# Shaping a nanobody against a DUF721 domain-containing protein

How do you cover greasy side chains when charged and polar groups sit right beside them? A binder must exclude water from the former while leaving the latter either wet or paired. That is the problem posed by this site on a DUF721 domain-containing protein from Bacteria candidate phyla.

Target sequence: MNEPVHISLILKKVMEQVEKKLVENSITEDINWEKIVGEDLAKGSKVVGKKGKKLIVKVADTCYMFELNRMKNIIIDKVNLKSKIQISDIKIIVSLEEF

Starting nanobody sequence: QVQLQESGGGLVQAGGSLRLSCAASAAIFRRSAMGWYRQAPGKERAAAAAASTSGRASAADSVKGRFTISRDNAKNTVYLQMNSLKPEDTAVYYCAAFDEYDNDIGYWGQGTQVTVSS

Computed backbone of the complex, before any changes:
């Protein structure tokens, strides 16, 4: 630990993480992700939030990202039909952490 | 106008090898995860292999260990090395690129035919 970290930066990061978890939990309760994308794709992807009309999805690797992009329009249609939320796009984040 | 240029497809005997190439502009290449889909006759297009801008590669289970993806930063090109080819690998192979900062921005190649004879 060679450089001090500003307390305000730490607090800002903590508050961002808390806000993310609250949004993540709300969206997860509204969407049955496995029923939308299927069991195989759900093993390597999960909904982590929503920003405006963009659903935020974390994937295990770049191949999962490619597969979700192929199905993007189908997934959007299914979310809009089967849930209370309405989206127009999906933002995909490749995870550096294990699923 | 083609923004991704594929090459290297063709006819090869089972057990053989091919290397596909996909060249992109520096602007696309620098920001995008790049990879390959394939579509066999009568089947849906499916992801085969992809690499992030950092070069971390992944491959579908069906080709893992036989296909290797790599990026050449000097030539703004990704390569798909396909070894131990099987007749089941016969498909049109499409290069694709997706901006890692804004995945709404995607690019597609025209497709290149790979045919593996028995």
């Amino acid at each position: 630990m060679n450089e001090p970290v500003h307390i305000s930066l730490i607090l800002k990061k903590v508050m961002e993480q808390v806000e993310k978890k609250l949004v993540e939990n709300s969206i997860t309760e509204d969407i049955n992700w496995e029923k939308i994308v299927g069991e195989d794709l759900a093993k390597g992807s999960k909904v982590v939030g929503k920003k405006g009309k963009k659903l935020i999805v974390k994937v295990a690797d770049t191949c999962y990202m490619f597969e979700l992009n192929r199905m993007k329009n189908i997934i959007i249609d299914k979310v809009n039909l089967k849930s209370k939320i309405q989206i127009s796009d999906i933002k995909i984040i490749v995870s550096l952490e294990e699923f | 106008q083609v923004q991704l240029q594929e090459s290297g497809g063709g006819l090869v005997q089972a057990g053989g090898s091919l290397r596909l190439s996909c060249a992109a502009s520096a602007a696309i290449f620098r920001r995008s995860a790049m990879g390959w889909y394939r579509q066999a006759p009568g089947k849906e297009r499916a992801a085969a292999a992809a690499a992030s801008t950092s070069g971390r590669a992944s491959a579908a289970d069906s080709v893992k260990g036989r296909f290797t993806i790599s990026r050449d930063n000097a030539k703004n090109t990704v390569y798909l090395q396909m070894n131990s080819l099987k007749p089941e690998d016969t498909a049109v192979y499409y290069c694709a690129a997706f901006d890692e900062y804004d995945n709404d921005i995607g690019y597609w190649g025209q497709g290149t035919q790979v045919t593996v004879s028995s």

All structures and binding effects here are predicted, not measured. Numbering is sequential along each chain, with no antibody scheme applied.

The site combines a helical stretch, including target M65, F66, N69 and R70, with a strand carrying target I92 and V94. The nanobody meets it with its framework and its CDR loops. Every swap is made in the nanobody, and each mutant is built from and compared with the incumbent, the best design so far.

## G35Y

Problem: Classify the G35Y mutant as affinity-enhancing, affinity-reducing or neutral.

Solution: Affinity-reducing, by prediction. Binder G35, in CDR1, only grazes target F66. With tyrosine there, the complex cannot be modelled reliably, perhaps because there is no room for a side chain. The starting design remains the incumbent.

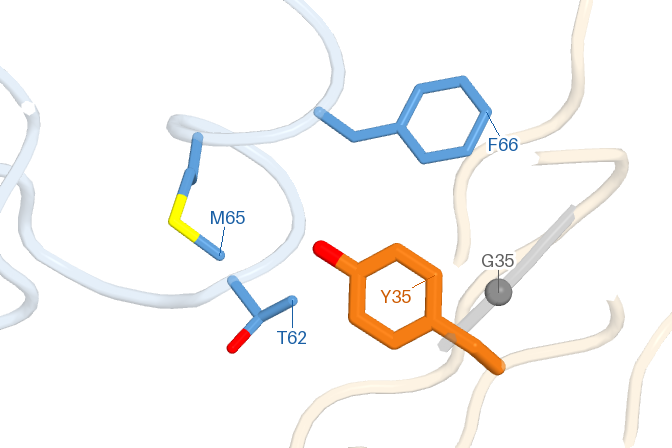
G35Y near target T62, M65 and F66, with the old side chain gray, the new one orange and target residues blue. Each close-up shows one of several predicted models, with close polar atoms joined by dashes; only those that persist from model to model count as bonds in the text.

## D102N and N103D

Problem: True or false: the D102N, N103D mutant binds less tightly than the incumbent.

Solution: True; predicted binding is far weaker. In CDR3, binder D102 has no lasting contact, while N103 rests on target I92 and hydrogen-bonds to its backbone. The mutant finds no convincing pose. A charge beside isoleucine may be costly, but the swaps cannot be judged separately. Both are dropped.

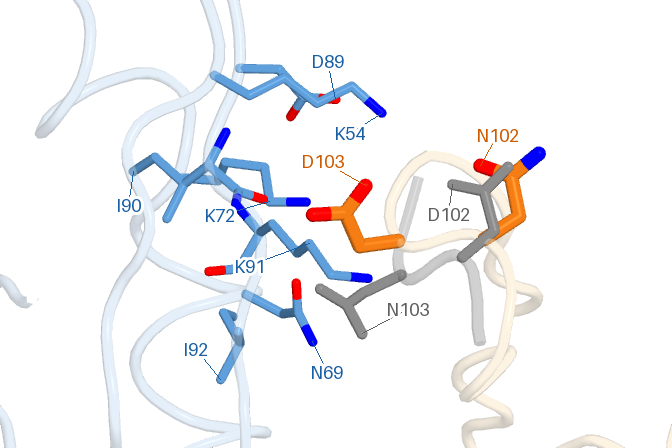
N103D and D102N, overlaid on the earlier pose, near target K72, K91 and I92.

## R56S and I105Y

Problem: Is binding lower or higher after R56S and I105Y?

Solution: Much lower, as computed. Binder R56, in CDR2, lies against target L96, and I105, in CDR3, makes no persistent contact. Serine lacks arginine's reach, but the mutant's placement is too uncertain to show which swap matters. Neither is kept.

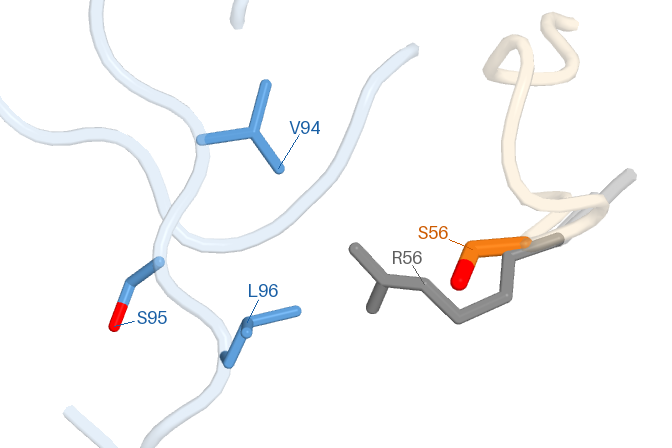
R56S, overlaid on the earlier pose, near target V94, S95 and L96.

## A50D and D102G

Problem: Are A50D and D102G together harmful or helpful?

Solution: Very harmful to predicted binding, apparently. Binder A50, in CDR2, nestles against target T62 and F66, whereas D102 has no regular partner. No dependable complex emerges. Burying a carboxylate against a phenyl ring is a plausible cause, though glycine could also loosen CDR3. The incumbent stays.

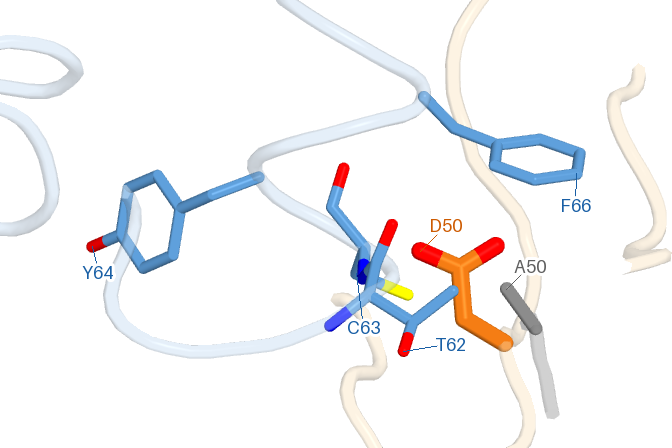
A50D, overlaid on the earlier pose, near target T62, C63 and F66.

## R56S and N103L

Problem: What do R56S and N103L do to the strength of the complex?

Solution: They greatly weaken it, the prediction says. The swaps alter the binder residues touching target L96 and I92, and the binding mode becomes uncertain. Leucine might suit an isoleucine neighbour, but its side chain cannot hydrogen-bond. Either swap could be responsible, and both are discarded.

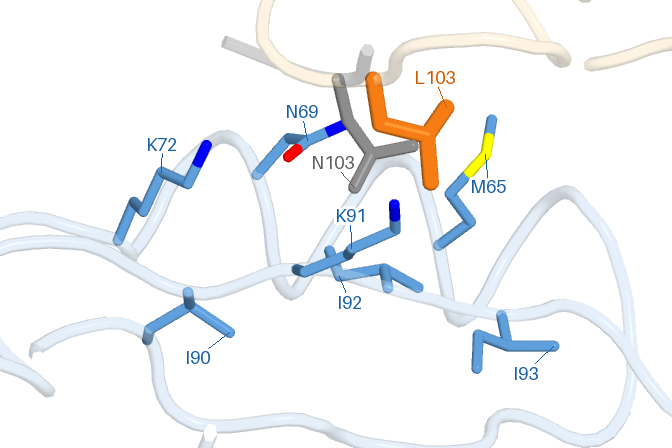
N103L near target M65, N69 and I92.

## F98Y

Problem: Rate F98Y as positive, negative or null for affinity.

Solution: Positive, most likely, for predicted affinity. Binder F98, in CDR3, sits against target M65, F66 and N69, and tyrosine keeps the same partners. Its hydroxyl may suit the polar edge of this patch, although the contacts do not explain the gain. This mutant becomes the incumbent.

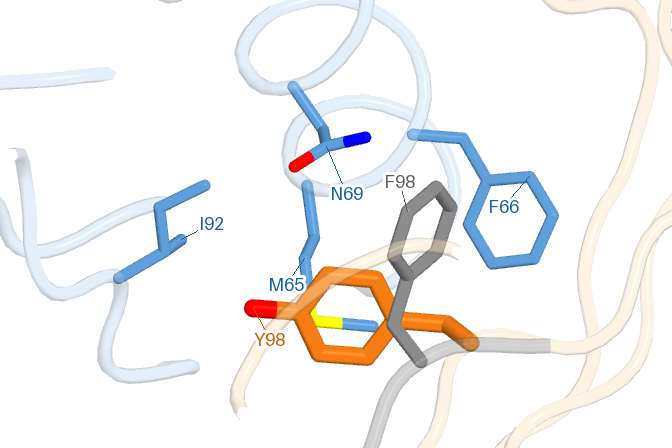
F98Y near target M65, F66, N69 and I92.

## D104H

Problem: Does D104H enhance affinity, reduce it or leave it alone?

Solution: It is computed to be neutral. Binder D104, in CDR3, forms salt bridges with target K54 and K72 in the starting design, but in the incumbent it only brushes target K72. Histidine instead touches and hydrogen-bonds to target D89. A new hydrogen bond need not pay, perhaps because water serves equally well. The swap is not adopted.

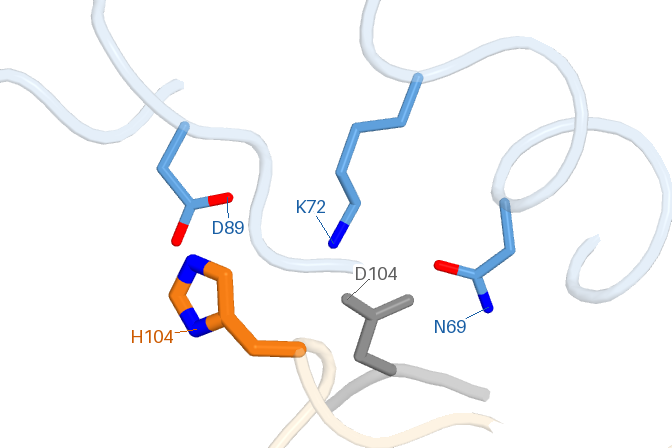
D104H near target N69, K72 and D89.

## M34G and R56Y

Problem: True or false: the M34G, R56Y mutant binds less tightly than the incumbent.

Solution: True, and by a wide predicted margin. Binder M34, in CDR1, skims target F66, and R56 now only skims target T62, S95 and L96. The mutant has no trustworthy pose, which such light contacts hardly explain. Residue 34 usually points into the nanobody core, so glycine may unsettle the fold. Both swaps are dropped.

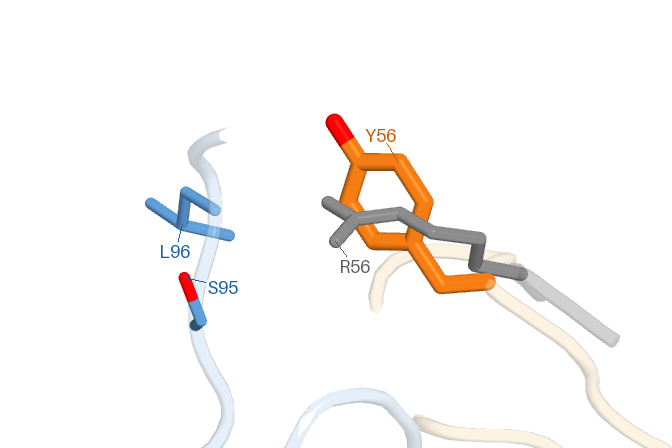
R56Y, overlaid on the earlier pose, near target S95 and L96.

## A59T and A96G

Problem: Do A59T and A96G lower or raise binding?

Solution: They sharply lower predicted binding. Binder A59, in CDR2, has only slight contact with target C63, while A96, in CDR3, presses on target F66. The mutant cannot be placed with confidence. Losing the methyl group may leave a gap beside that ring, but threonine may share the blame. The incumbent stands.

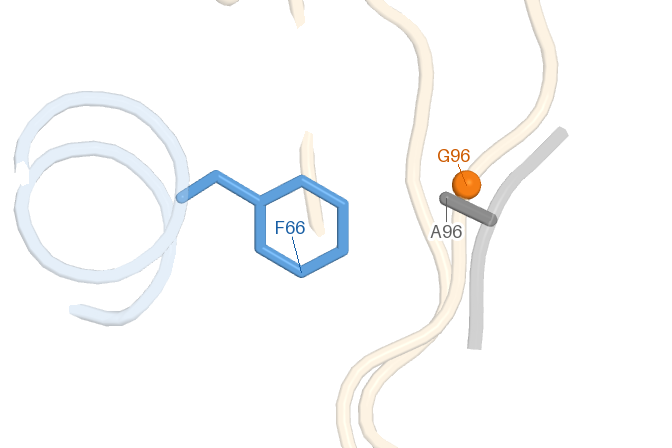
A96G near target F66.

## N103R

Problem: Is N103R harmful or helpful?

Solution: Very harmful, judging by the prediction. In the incumbent, binder N103 lightly touches target N69, K72, K91 and I92. Arginine yields no reliable complex, possibly because it brings a long, positive side chain toward the target's lysines. It is not kept.

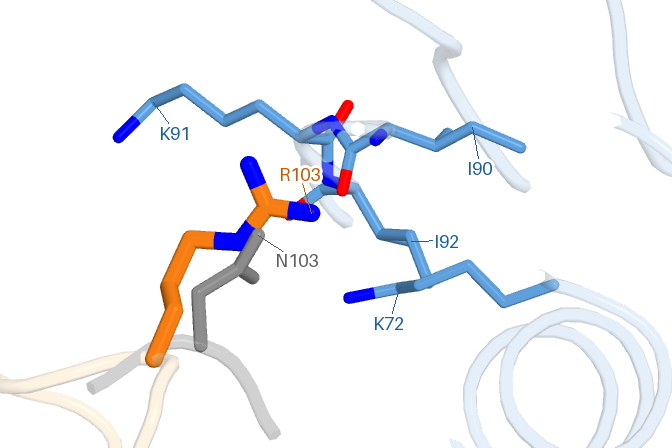
N103R, overlaid on the earlier pose, near target K72, K91 and I92.

## N103Y and D104S

Problem: How do N103Y and D104S affect the strength of the complex?

Solution: They strengthen it greatly in the model. Where asparagine makes only glancing contacts, binder Y103 settles against target M65 and I92, and its backbone hydrogen-bonds to target N69. Binder S104 gives up the faint contact with target K72 and has no steady partner. A ring spanning helix and strand is a plausible explanation, but neither swap is tested alone. Both enter the new incumbent.

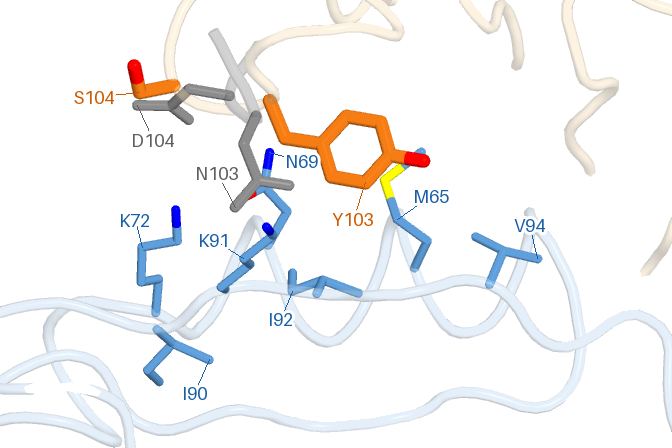
N103Y and D104S near target M65, N69, K72 and I92.

## S58H and Y103F

Problem: Rate S58H with Y103F as positive, negative or null for affinity.

Solution: Strongly negative for computed affinity. Binder S58, in CDR2, touches target D61 and hydrogen-bonds to the backbone of target C63; histidine retains only the first contact. Binder F103 keeps tyrosine's contacts and adds target V94, while binder R45 and A96 gain packing on target R70 and F66, respectively. More contact is no guarantee. The lost hydrogen bond or tyrosine's missing hydroxyl may outweigh it, and neither swap is retained.

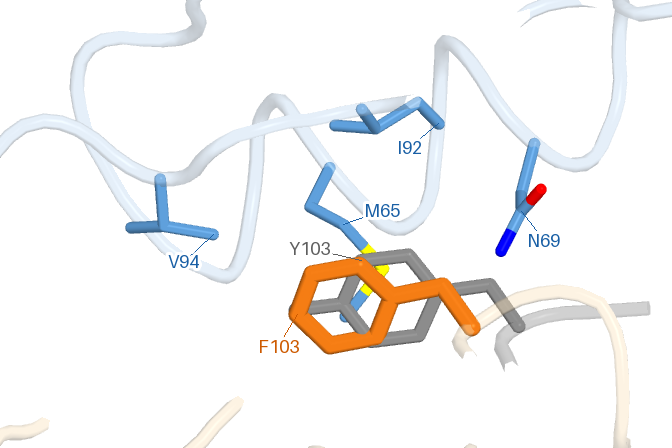
Y103F near target M65, N69, I92 and V94.

## S58Y and Y98H

Problem: Classify the S58Y, Y98H mutant as affinity-enhancing, affinity-reducing or neutral.

Solution: Strongly affinity-reducing, as modelled. Tyrosine replaces the small serine bonded to target C63, and a smaller, more polar ring replaces the one covering target M65, F66 and N69. No credible pose results. Crowding at binder position 58 or poorer packing at 98 could each account for this. The incumbent holds.

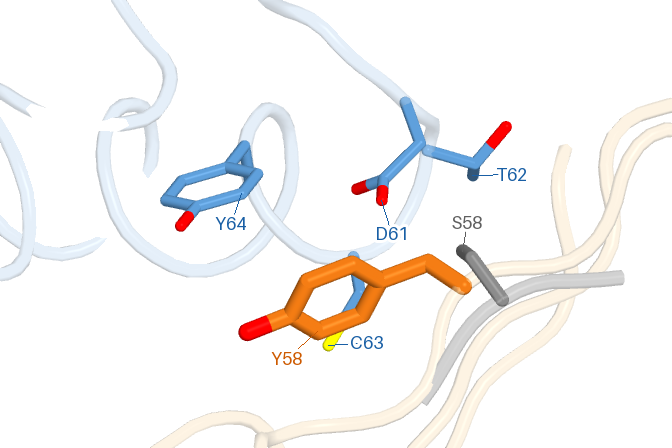
S58Y, overlaid on the earlier pose, near target D61, T62 and C63.

## Y98W

Problem: True or false: the Y98W mutant binds less tightly than the incumbent.

Solution: True; it is expected to bind far less tightly. Binder Y98 fits against target M65, F66 and N69, but tryptophan leaves the complex poorly defined. Since phenylalanine and tyrosine both fit, the space seems sized for one six-membered ring. Y98 stays.

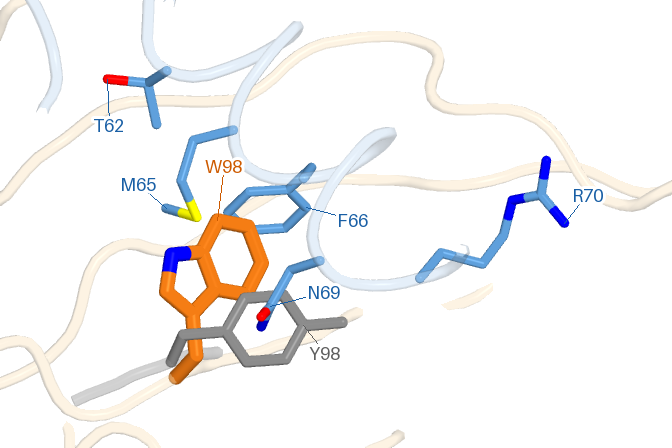
Y98W, overlaid on the earlier pose, near target M65, F66 and N69.

## Y103L

Problem: Is binding lower or higher after Y103L?

Solution: Far lower, by prediction. Leucine still touches target M65 but loses target I92 and the backbone hydrogen bond to target N69. Binder A47, in the framework, also loses its packing on target F66. Greasiness alone seems insufficient without a ring's reach and flat shape. The swap is dropped.

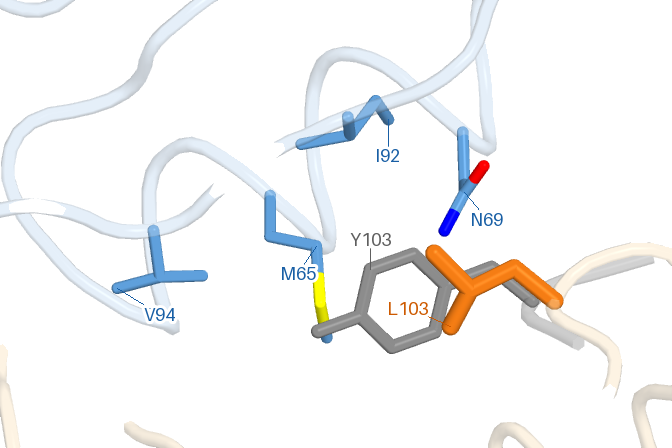
Y103L near target M65, N69, I92 and V94.

## G35N

Problem: Is G35N harmful or helpful?

Solution: Very harmful to modelled binding, apparently. Binder G35 just brushes target F66, and asparagine, like tyrosine earlier, leaves no dependable pose. Two quite different side chains fare badly, which suggests that glycine's value is the space it leaves. G35 stays.

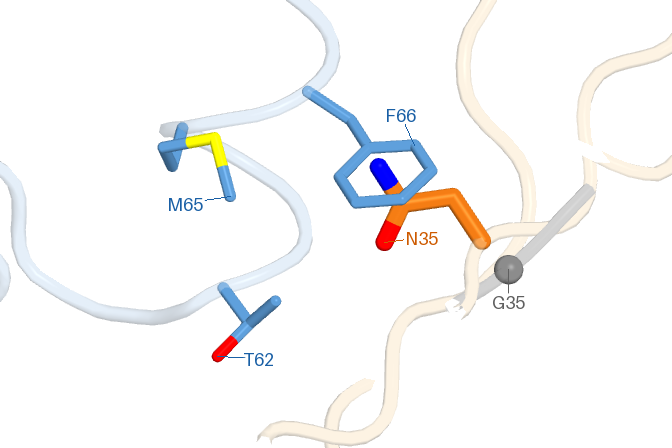
G35N, overlaid on the earlier pose, near target T62, M65 and F66.

## Y103W

Problem: What does Y103W do to the strength of the complex?

Solution: It is predicted to weaken it greatly. Tryptophan keeps target M65 and the backbone hydrogen bond to target N69, but trades target I92 for F66. Like leucine, it loses its hold on the strand, which may explain the drop. The incumbent is unchanged.

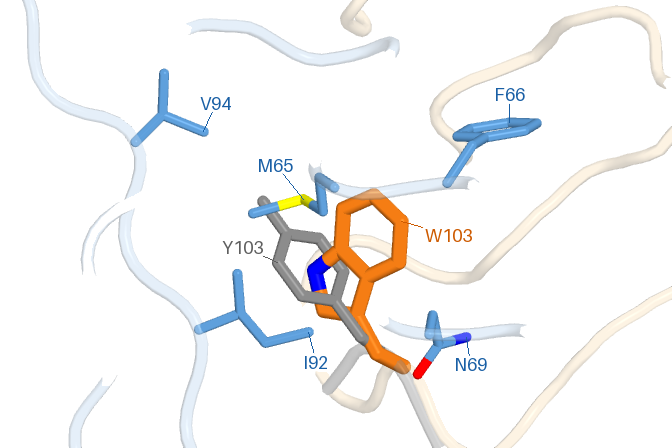
Y103W near target M65, F66, N69 and I92.

## S58I and Y103R

Problem: Rate S58I with Y103R as positive, negative or null for affinity.

Solution: Strongly negative, most likely, for predicted affinity. Isoleucine cannot make serine's hydrogen bond to target C63, and arginine replaces the ring on target M65 and I92 with a flexible, charged chain. The mutant has no clear binding mode. Arginine at 103 also does badly alone in an earlier incumbent, but isoleucine may contribute. Neither is kept.

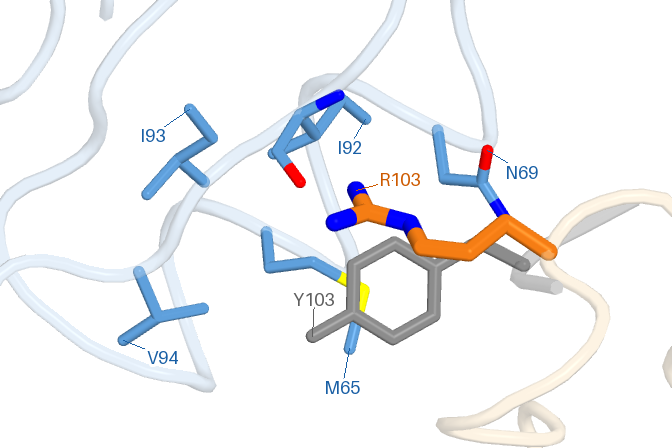
Y103R, overlaid on the earlier pose, near target M65, N69 and I92.

## What this target wants

The best design carries F98Y, N103Y and D104S. Its predicted binding is far better than the starting design's, and its interface is modelled with confidence.

Final nanobody sequence: QVQLQESGGGLVQAGGSLRLSCAASAAIFRRSAMGWYRQAPGKERAAAAAASTSGRASAADSVKGRFTISRDNAKNTVYLQMNSLKPEDTAVYYCAAYDEYDYSIGYWGQGTQVTVSS

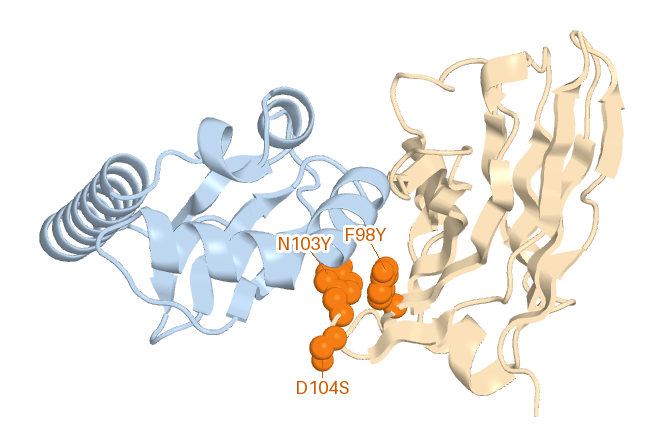
The whole final complex, with the target pale blue, the binder pale orange and the side chains that differ from the start as orange spheres.

The predictions favor two tyrosines in CDR3. Binder Y98 covers target M65, F66 and N69, while Y103 links target M65 to I92 and hydrogen-bonds through its backbone to target N69. They also favor small residues nearby: G35 and A50 beside target F66, and S58 with its hydrogen bond to target C63, although positions 50 and 58 are only changed alongside other swaps. Position 104 appears not to need its negative charge.

The framework supplies the remaining modelled contacts, none tested by a swap. Binder Y37 and A47 flank target F66, and the backbone of A47 bonds to target E67. Binder E44 forms a salt bridge with target R70, which also meets binder Y37 and the backbone of R45. Binder D61 pairs with target K43.

The predictions argue against adding a side chain at binder position 35, using tryptophan at 98 or 103, or putting leucine or a charge at 103. They favor rings of the appropriate size on the greasy patch, with enough room left around them.